# Editing a nanobody against a DsrE family protein

A tryptophan on a helix, with a glutamate and an arginine nearby, marks this site on a DsrE family protein from an unclassified Caproicibacterium. The binder was a nanobody (VHH). All structures here were modelled, and every effect on binding is a prediction drawn from them rather than a measurement.

Target sequence, possibly one domain of the protein: MHLQVVFHVDEPEKWGLLLRNLQNLLRSSDAAAAAIEVVANGPAVSFYKVGRTDAAEHLQSLSKAGVRFCACENALRGMKISPTELLPFVQTVPSGVLELIWCQNHGFAYLKP

Starting nanobody: QVQLVESGGGSVQAGGSLRLSCAASGRAFSKYQMAWFRQAPGKERENVAVISSGTGDTYYAESVKGRFTISRDNAKNTVYLQMNSLKPEDTAVYYCAAAKRGYLGSDNIPLYDYWGQGTQVTVSS

Backbone model:
Amino acid sequence: MHLQVVFHVDEPEKWGLLLRNLQNLLRSSDAAAAAIEVVANGPAVSFYKVGRTDAAEHLQSLSKAGVRFCACENALRGMKISPTELLPFVQTVPSGVLELIWCQNHGFAYLKP
Amino acid sequence: QVQLVESGGGSVQAGGSLRLSCAASGRAFSKYQMAWFRQAPGKERENVAVISSGTGDTYYAESVKGRFTISRDNAKNTVYLQMNSLKPEDTAVYYCAAAKRGYLGSDNIPLYDYWGQGTQVTVSS
Repeated sequence: MHLQVVFHVDEPEKWGLLLRNLQNLLRSSDAAAAAIEVVANGPAVSFYKVGRTDAAEHLQSLSKAGVRFCACENALRGMKISPTELLPFVQTVPSGVLELIWCQNHGFAYLKP
Repeated sequence: QVQLVESGGGSVQAGGSLRLSCAASGRAFSKYQMAWFRQAPGKERENVAVISSGTGDTYYAESVKGRFTISRDNAKNTVYLQMNSLKPEDTAVYYCAAAKRGYLGSDNIPLYDYWGQGTQVTVSS
């Protein structure tokens, strides 16, 4: 089974639930060889900033486990966050909406906690 | 458009070593996740090793862990697969692949955008 999932987060307070869901998914034997992406837009992109102490190591661990963390560039501009302020494994995408569309067009399940 | 060209395949006795190379043409090589896949006759193509863009994190199929090493040289637009302690079951055509969107743990072939033509590796007992 090729499990493919994209998590969408646009509210900063939903990151905790998202991370718990990711952790639970990765414990499943069905998650072997899974393609897992997280797309943050709106204010939720601020969670990716260096200096958010309680999350950075957790995000890094998930990234090493294969999770692709994405930040919407439009949201970064709206929040006045430079890409250089982001954790080094975070990818930027030109548009969070277009990234979500791409994933769904390629068979990713869409999950918004 | 990216073109990928594998080299370094050949025949070797069990226990031997080979180093595969994959030369990439085109811009932004450093932004692609690179992978090696292999396909033995009558079998499905399978992931062997993956190396991420950016941080250079690696993943290996269980059957090759400790024997194979993937590496990349972004200045030369080249990815390598060092294969040590080769076994007859490693006999296959080895393919280099590149993905714009890297899903480090995924073996899902459709997510890879570009593929090489393959290079034959034959391991005799």

Residues are numbered sequentially along each chain, not by an antibody scheme. Each candidate was made from the incumbent, the best design at that point, and compared with it.

In the starting model, the nanobody's CDR3 loop ran along the target from Glu99 and Trp102, across the strand residues Arg68 and Glu37, to Ala33 and His2. In CDR2, the nanobody's Thr55 rested on target Phe89, and its Asp57 formed a salt bridge with target Lys64.

## Candidate 1: Arg101 to His

With CDR3 Arg101 changed to His, the design ranked worse. The arginine had formed a salt bridge with target Glu99 and packed against that residue, Trp102 and the like-charged Arg68. Histidine still touched Trp102 but offered Glu99 only a hydrogen bond. Losing the charge pair and the long side chain probably outweighed any relief from repulsion by Arg68. Arginine stayed.

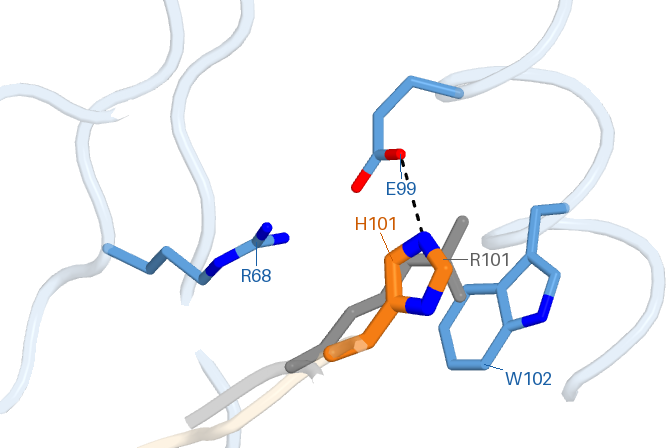
Nanobody Arg101 to His, with the old side chain gray, the new one orange, and target Arg68, Glu99 and Trp102 blue. Only one of the repeated predictions is pictured each time, with dashes for its possible hydrogen bonds; the discussion ignores those that don't recur across predictions.

## Candidate 2: Tyr59 to Val and Asp107 to Asn

Editing Tyr59 to Val in CDR2 and Asp107 to Asn in CDR3 left predicted binding about unchanged. Neither residue at position 59 held a steady contact with the target. Asp107 had hydrogen-bonded to target His2 and packed on Ala33, whereas the neutral asparagine only grazed them. Those loop contacts therefore seemed dispensable, at least in this pairing. Neither edit was kept.

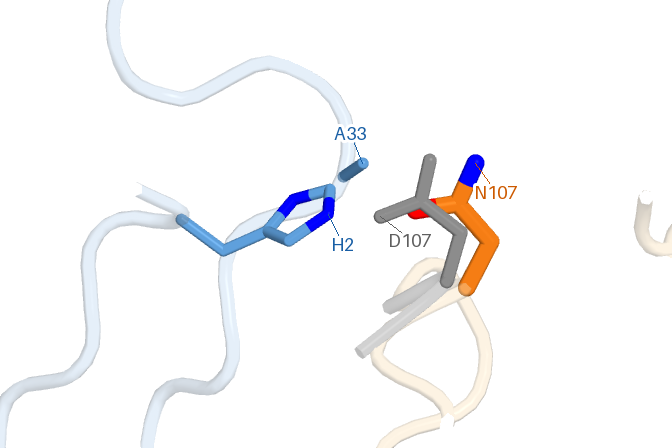
Nanobody Asp107 to Asn, beside target His2 and Ala33.

## Candidate 3: Leu104 to Val

Leu104 to Val, in CDR3, sharply reduced predicted binding. The leucine had only brushed target Ser63, Lys64 and Gly66, yet with valine the nanobody could not be placed reliably. Such light contacts do not explain the loss. Valine is shorter and branches next to the backbone, so it may have disturbed the loop's shape. The incumbent stood.

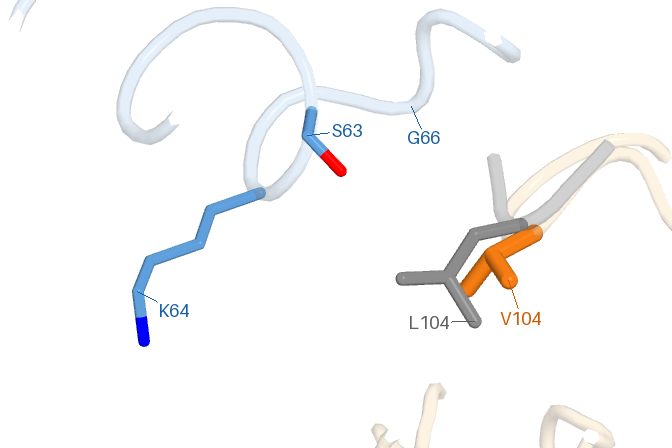
Nanobody Leu104 to Val, near target Ser63, Lys64 and Gly66.

## Candidate 4: Ser106 to Thr

The candidate carrying Ser106 to Thr in CDR3 ranked far worse. Serine had packed on target Ala35 and hydrogen-bonded to the backbone of Ala33, while the threonine variant gave no trustworthy complex. Threonine retains a hydroxyl and adds just a methyl group, which suggests little spare room where the loop meets the target. Serine was retained.

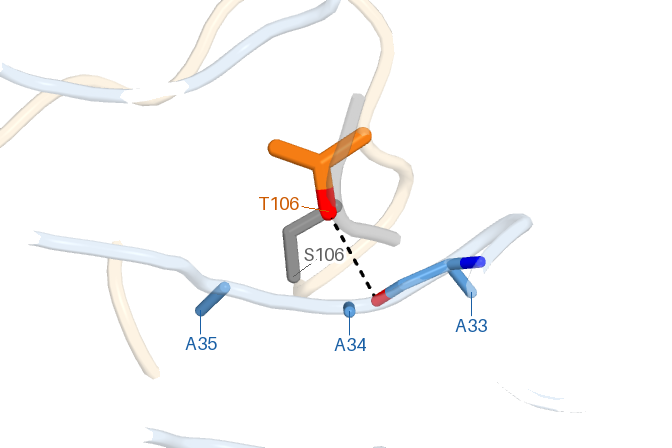
Nanobody Ser106 to Thr, against target Ala33, Ala34 and Ala35.

## Candidate 5: Arg101 to Ile and Leu111 to Trp

Two CDR3 edits, Arg101 to Ile and Leu111 to Trp, together ranked far worse. Previously, Arg101 had paired with target Glu99 and Leu111 had packed on target Phe108. Afterwards, the binding mode was too uncertain to read. Isoleucine cannot form a salt bridge, and tryptophan needs much more space than leucine, so either could have contributed. Both were dropped.

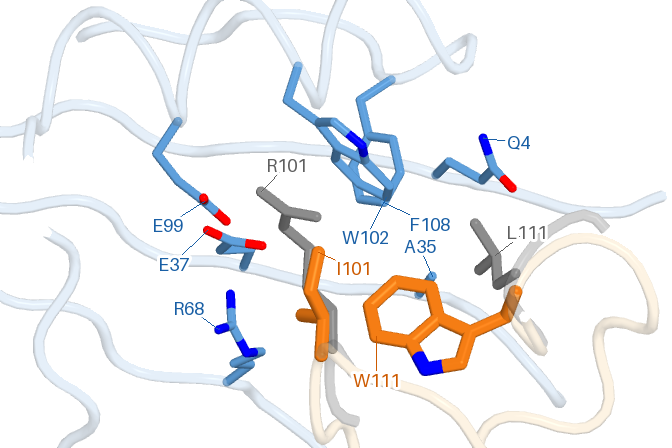
Nanobody Arg101 to Ile and Leu111 to Trp, laid onto the earlier design's pose, with target residues including Glu99, Trp102 and Phe108.

## Candidate 6: Arg101 to Ser

Predicted binding fell steeply when Arg101 alone became Ser. The model no longer settled on a dependable pose. Serine has neither the charge to pair with target Glu99 nor the length to lie along Trp102. Histidine, which kept some contact with both, had cost less, so this position appeared to need reach as well as a partner for the glutamate. Arginine remained.

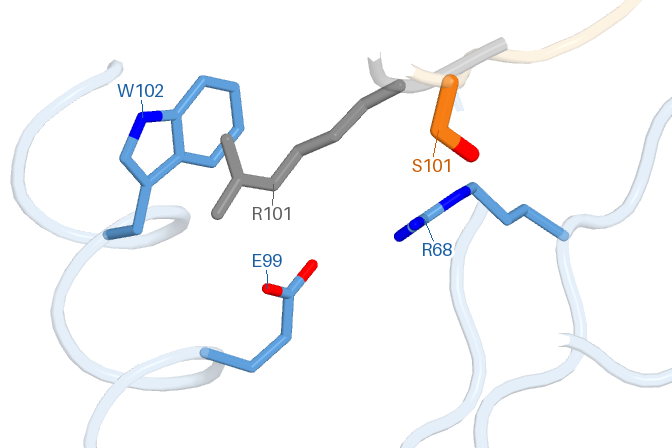
Nanobody Arg101 to Ser, laid onto the earlier design's pose, with target Arg68, Glu99 and Trp102.

## Candidate 7: Gly105 to Lys

Replacing CDR3 Gly105 with Lys greatly improved predicted binding. Glycine had made only glancing contact with target Ala33 and Gly66. Lysine packed on Ala65, at the end of a target helix, plausibly using the hydrocarbon part of its side chain to cover surface that glycine could not. It formed no salt bridge, so a role for its charge remained uncertain.

The neighbouring nanobody Ser106 lost its hydrogen bond to the backbone of target Ala33, so that bond was evidently not essential. This candidate became the incumbent.

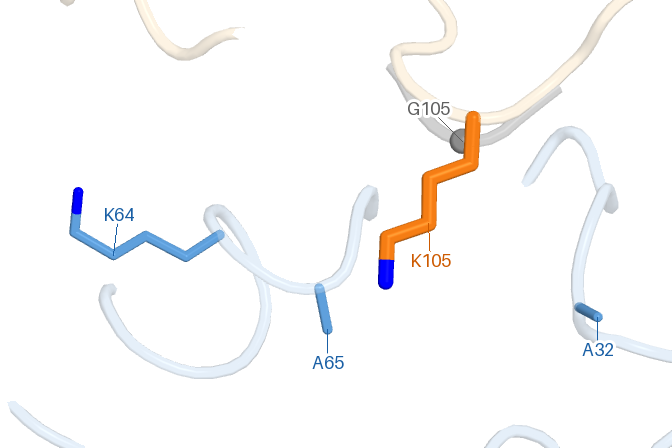
Nanobody Gly105 to Lys, with target Ala32, Lys64 and Ala65.

## Candidate 8: Gly54 to Lys and Thr55 to Val

With Gly54 to Lys and Thr55 to Val in CDR2, the design ranked better. Gly54 had lacked a stable contact, whereas lysine packed on target Gln91. Valine kept threonine's contact with target Phe89 and added Pro88. The nanobody's Ser53 also gained a hydrogen bond to Gln91.

Valine resembles threonine with a methyl in place of the hydroxyl, a likely better match for the nonpolar rings of proline and phenylalanine. Neither edit was tested alone, so the gain belonged to the pair. Both joined Lys105 in the new incumbent.

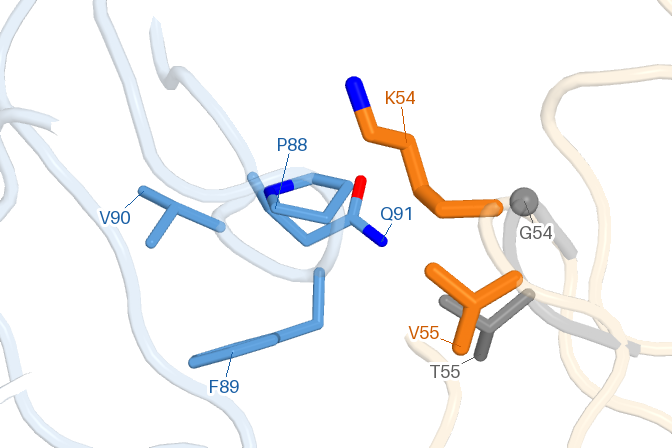
Nanobody Gly54 to Lys and Thr55 to Val, beside target Pro88, Phe89, Val90 and Gln91.

## Candidate 9: Ala28 to Gly

Ala28 to Gly, in CDR1, ranked about level with the incumbent. Neither residue engaged the target steadily, so removing the methyl group took away no interface packing. The edit was not carried forward.

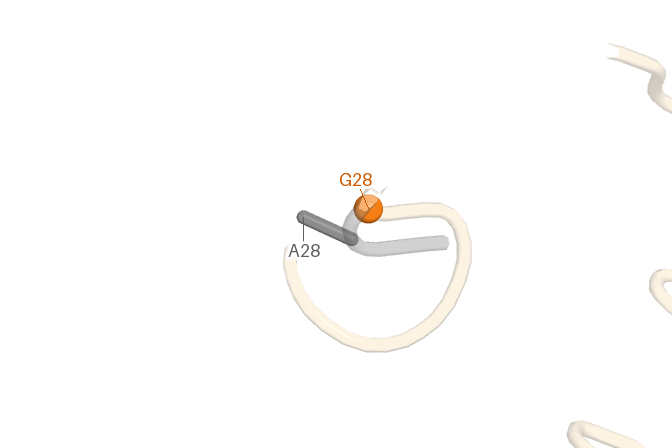
Nanobody Ala28 to Gly, with no target residue close enough to draw.

## Candidate 10: Ser106 to Asn

Changing Ser106 to Asn reduced predicted binding. Asparagine packed on target Ala35 as serine had. Two starting contacts that the incumbent lacked also returned: nanobody Asp107 hydrogen-bonded to target His2, and nanobody Leu111 packed on target Phe108. The contacts thus did not account for the decline. As with threonine, a larger side chain may have fitted poorly here, and serine stayed.

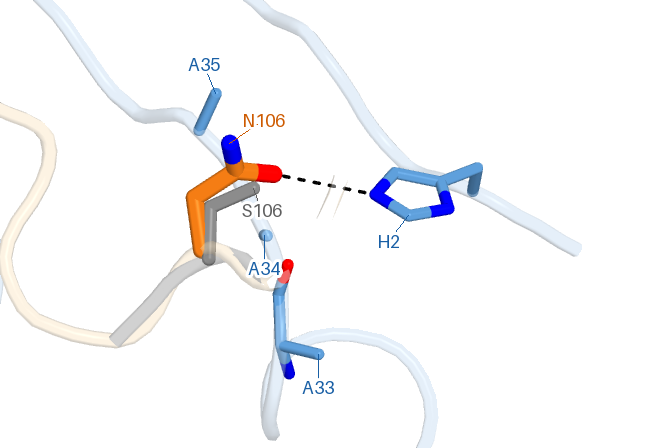
Nanobody Ser106 to Asn, near target His2, Ala33, Ala34 and Ala35.

## Candidate 11: Ile109 to Thr

Predicted binding was essentially unchanged by Ile109 to Thr. Although this position lies in CDR3, neither the nonpolar isoleucine nor the more polar threonine made lasting contact with the target. The incumbent kept its isoleucine.

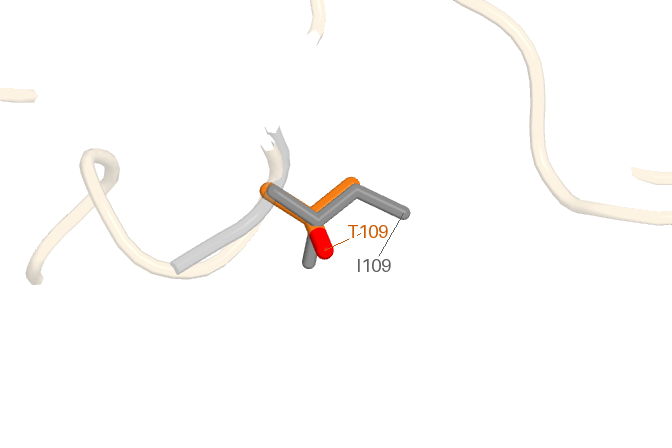
Nanobody Ile109 to Thr, with no target residue within drawing distance.

## Candidate 12: Ala28 to Gly and Ile109 to Thr

Combining Ala28 to Gly with Ile109 to Thr gave about the same rank as the incumbent. Both positions lacked steady target contacts before and after, and two individually neutral edits revealed no joint benefit. The pair was set aside.

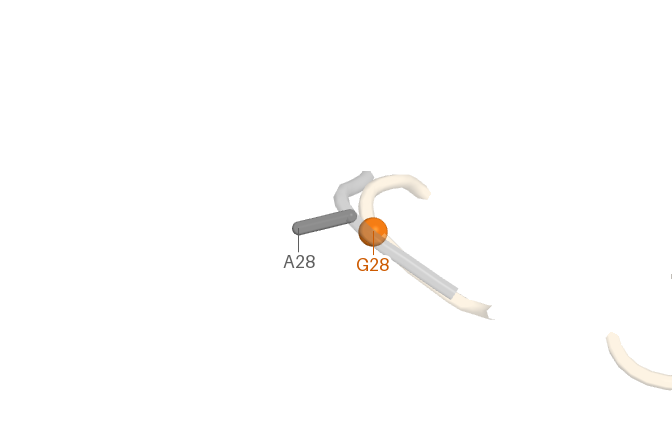
Nanobody Ala28 to Gly, one edit of the pair, with no target residue near enough to show.

## Candidate 13: Lys31 to Thr

The CDR1 edit Lys31 to Thr made no clear difference to predicted binding. It removed a positive charge, but the lysine had no regular partner on the target and threonine found none. Lysine was left in place.

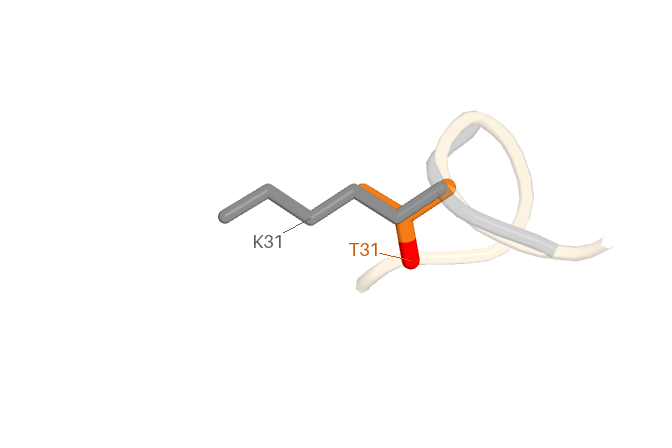
Nanobody Lys31 to Thr, with no target residue close enough to appear.

## Candidate 14: Tyr103 to Asn

When CDR3 Tyr103 became Asn, the design ranked far worse. The tyrosine had packed against target Ala35, Ile36, Glu37, Arg68 and Phe108 while hydrogen-bonding to Glu37. With asparagine, no convincing placement emerged. A short amide can form hydrogen bonds, but it probably could not replace the broad ring lying over these strands. Tyrosine was retained.

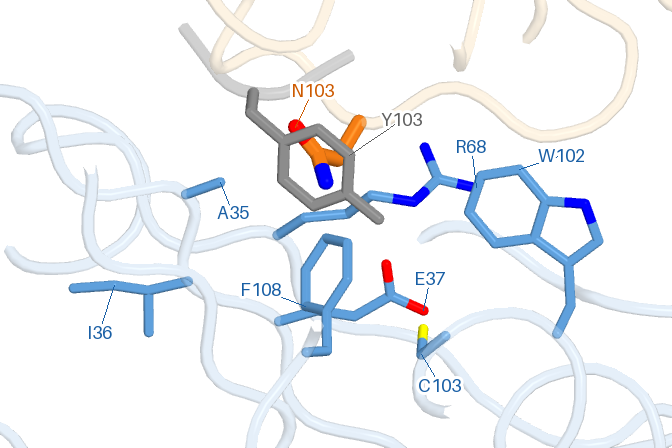
Nanobody Tyr103 to Asn, among target residues including Ala35, Ile36, Glu37, Arg68 and Phe108.

## Candidate 15: Val55 to Asp and Ser106 to Ala

Val55 to Asp in CDR2, together with Ser106 to Ala in CDR3, greatly reduced predicted binding. Aspartate gave up valine's packing on target Pro88 and Phe89 and merely skimmed Lys64. The nanobody's Ser53 and Lys54 both lost hold of target Gln91, with Lys54 instead hydrogen-bonding to the backbone of Pro88.

Alanine preserved the packing on target Ala35, and the contacts of nanobody Asp107 with target His2 and nanobody Leu111 with target Phe108 reappeared. A charge beside a nonpolar patch was a plausible cause of the decline, but losing the serine hydroxyl could not be ruled out. Neither edit was adopted.

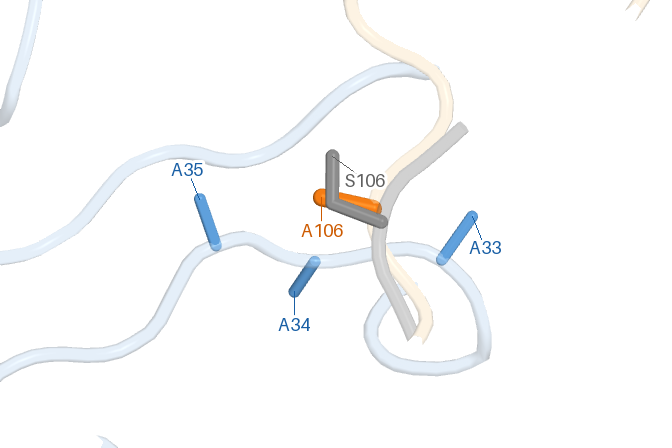
Nanobody Ser106 to Ala, beside target Ala33, Ala34 and Ala35.

## Candidate 16: Pro110 to Lys

After Pro110 to Lys in CDR3, predicted binding remained about the same. Neither side chain held on to the target, and the loop apparently tolerated losing proline's rigidity. The incumbent was unchanged.

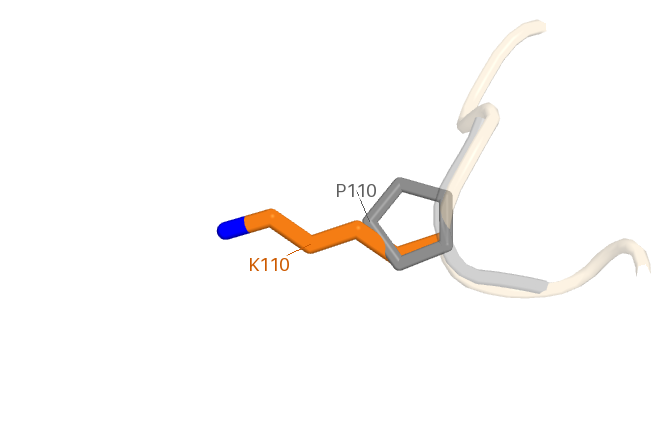
Nanobody Pro110 to Lys, with no target residue in drawing range.

## Candidate 17: Tyr103 to His

Tyr103 to His ranked far below the incumbent. Histidine retained a hydrogen bond to target Glu37 and packed on Ala35, Arg68 and Phe108, but lost tyrosine's packing on Ile36 and Glu37. A ring and a hydrogen bond were therefore not enough, and the smaller, more polar side chain probably filled the space less well. Tyrosine stayed.

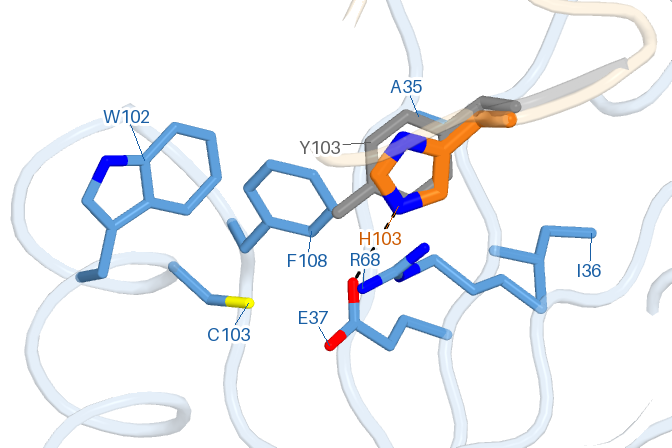
Nanobody Tyr103 to His, with target residues including Ala35, Ile36, Glu37, Arg68 and Phe108.

## Candidate 18: Tyr103 to Trp and Ser106 to Asn

Pairing Tyr103 to Trp with Ser106 to Asn left predicted binding much reduced. Tryptophan kept all of tyrosine's contacts, including a hydrogen bond to target Glu37, and also reached target Trp102. Asn106, however, lost the packing on target Ala35 and only lightly touched Ala33 through Ala35. Nanobody Asp107 regained its hydrogen bond to target His2.

Asn106 alone had caused a smaller decline, so the bulkier ring may have added to it by displacing the loop. Tryptophan was never tested by itself, and both edits were dropped.

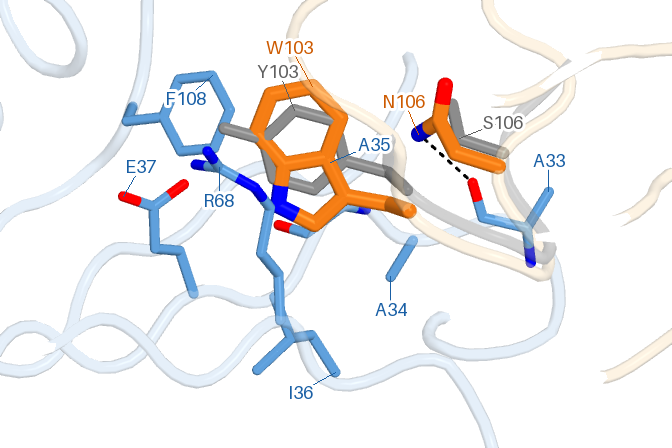
Nanobody Tyr103 to Trp and Ser106 to Asn, with target residues including Ala33, Ala35, Glu37, Arg68 and Phe108.

## The final design

The best design was candidate 8, carrying Gly54 to Lys, Thr55 to Val and Gly105 to Lys. It ranked far better than the starting nanobody, and its interface was predicted with confidence.

Final nanobody: QVQLVESGGGSVQAGGSLRLSCAASGRAFSKYQMAWFRQAPGKERENVAVISSKVGDTYYAESVKGRFTISRDNAKNTVYLQMNSLKPEDTAVYYCAAAKRGYLKSDNIPLYDYWGQGTQVTVSS

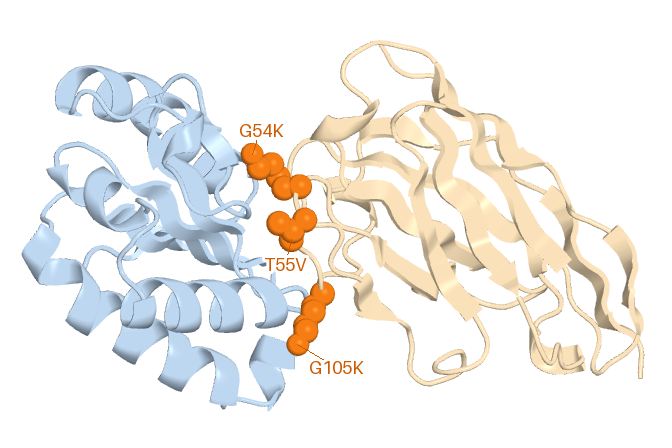
The whole final complex, with the target pale blue, the nanobody pale orange and the side chains that differ from the start as orange spheres.

## What this target wants from a binder

In CDR3, the predictions favored a long, positive arginine at 101 to pair with target Glu99 and lie against Trp102. At 103 they favored tyrosine, which covered target Ala35 through Glu37, Arg68 and Phe108 while hydrogen-bonding to Glu37. They also favored leucine at 104, lysine at 105 to reach target Ala65, and a small serine at 106 against target Ala35.

In CDR2, they favored Lys54 and nonpolar Val55 as a pair, spanning target Pro88, Phe89 and Gln91, with nanobody Ser53 hydrogen-bonding to Gln91. Nanobody Asp57 kept its salt bridge to target Lys64, and nanobody Asn108 its contacts with target His2 and Gln4, though neither position was varied.

The predictions argued against shorter side chains at nanobody positions 101, 103 and 104, larger ones at 106 and, less certainly, a negative charge at 55. The edits tried at 28, 31, 59, 107, 109 and 110 offered no clear benefit. Extra contacts alone did not ensure a better rank, and the modelled gains came from candidates that placed side chains where glycines had sat beside the target, with Arg101 and Tyr103 intact.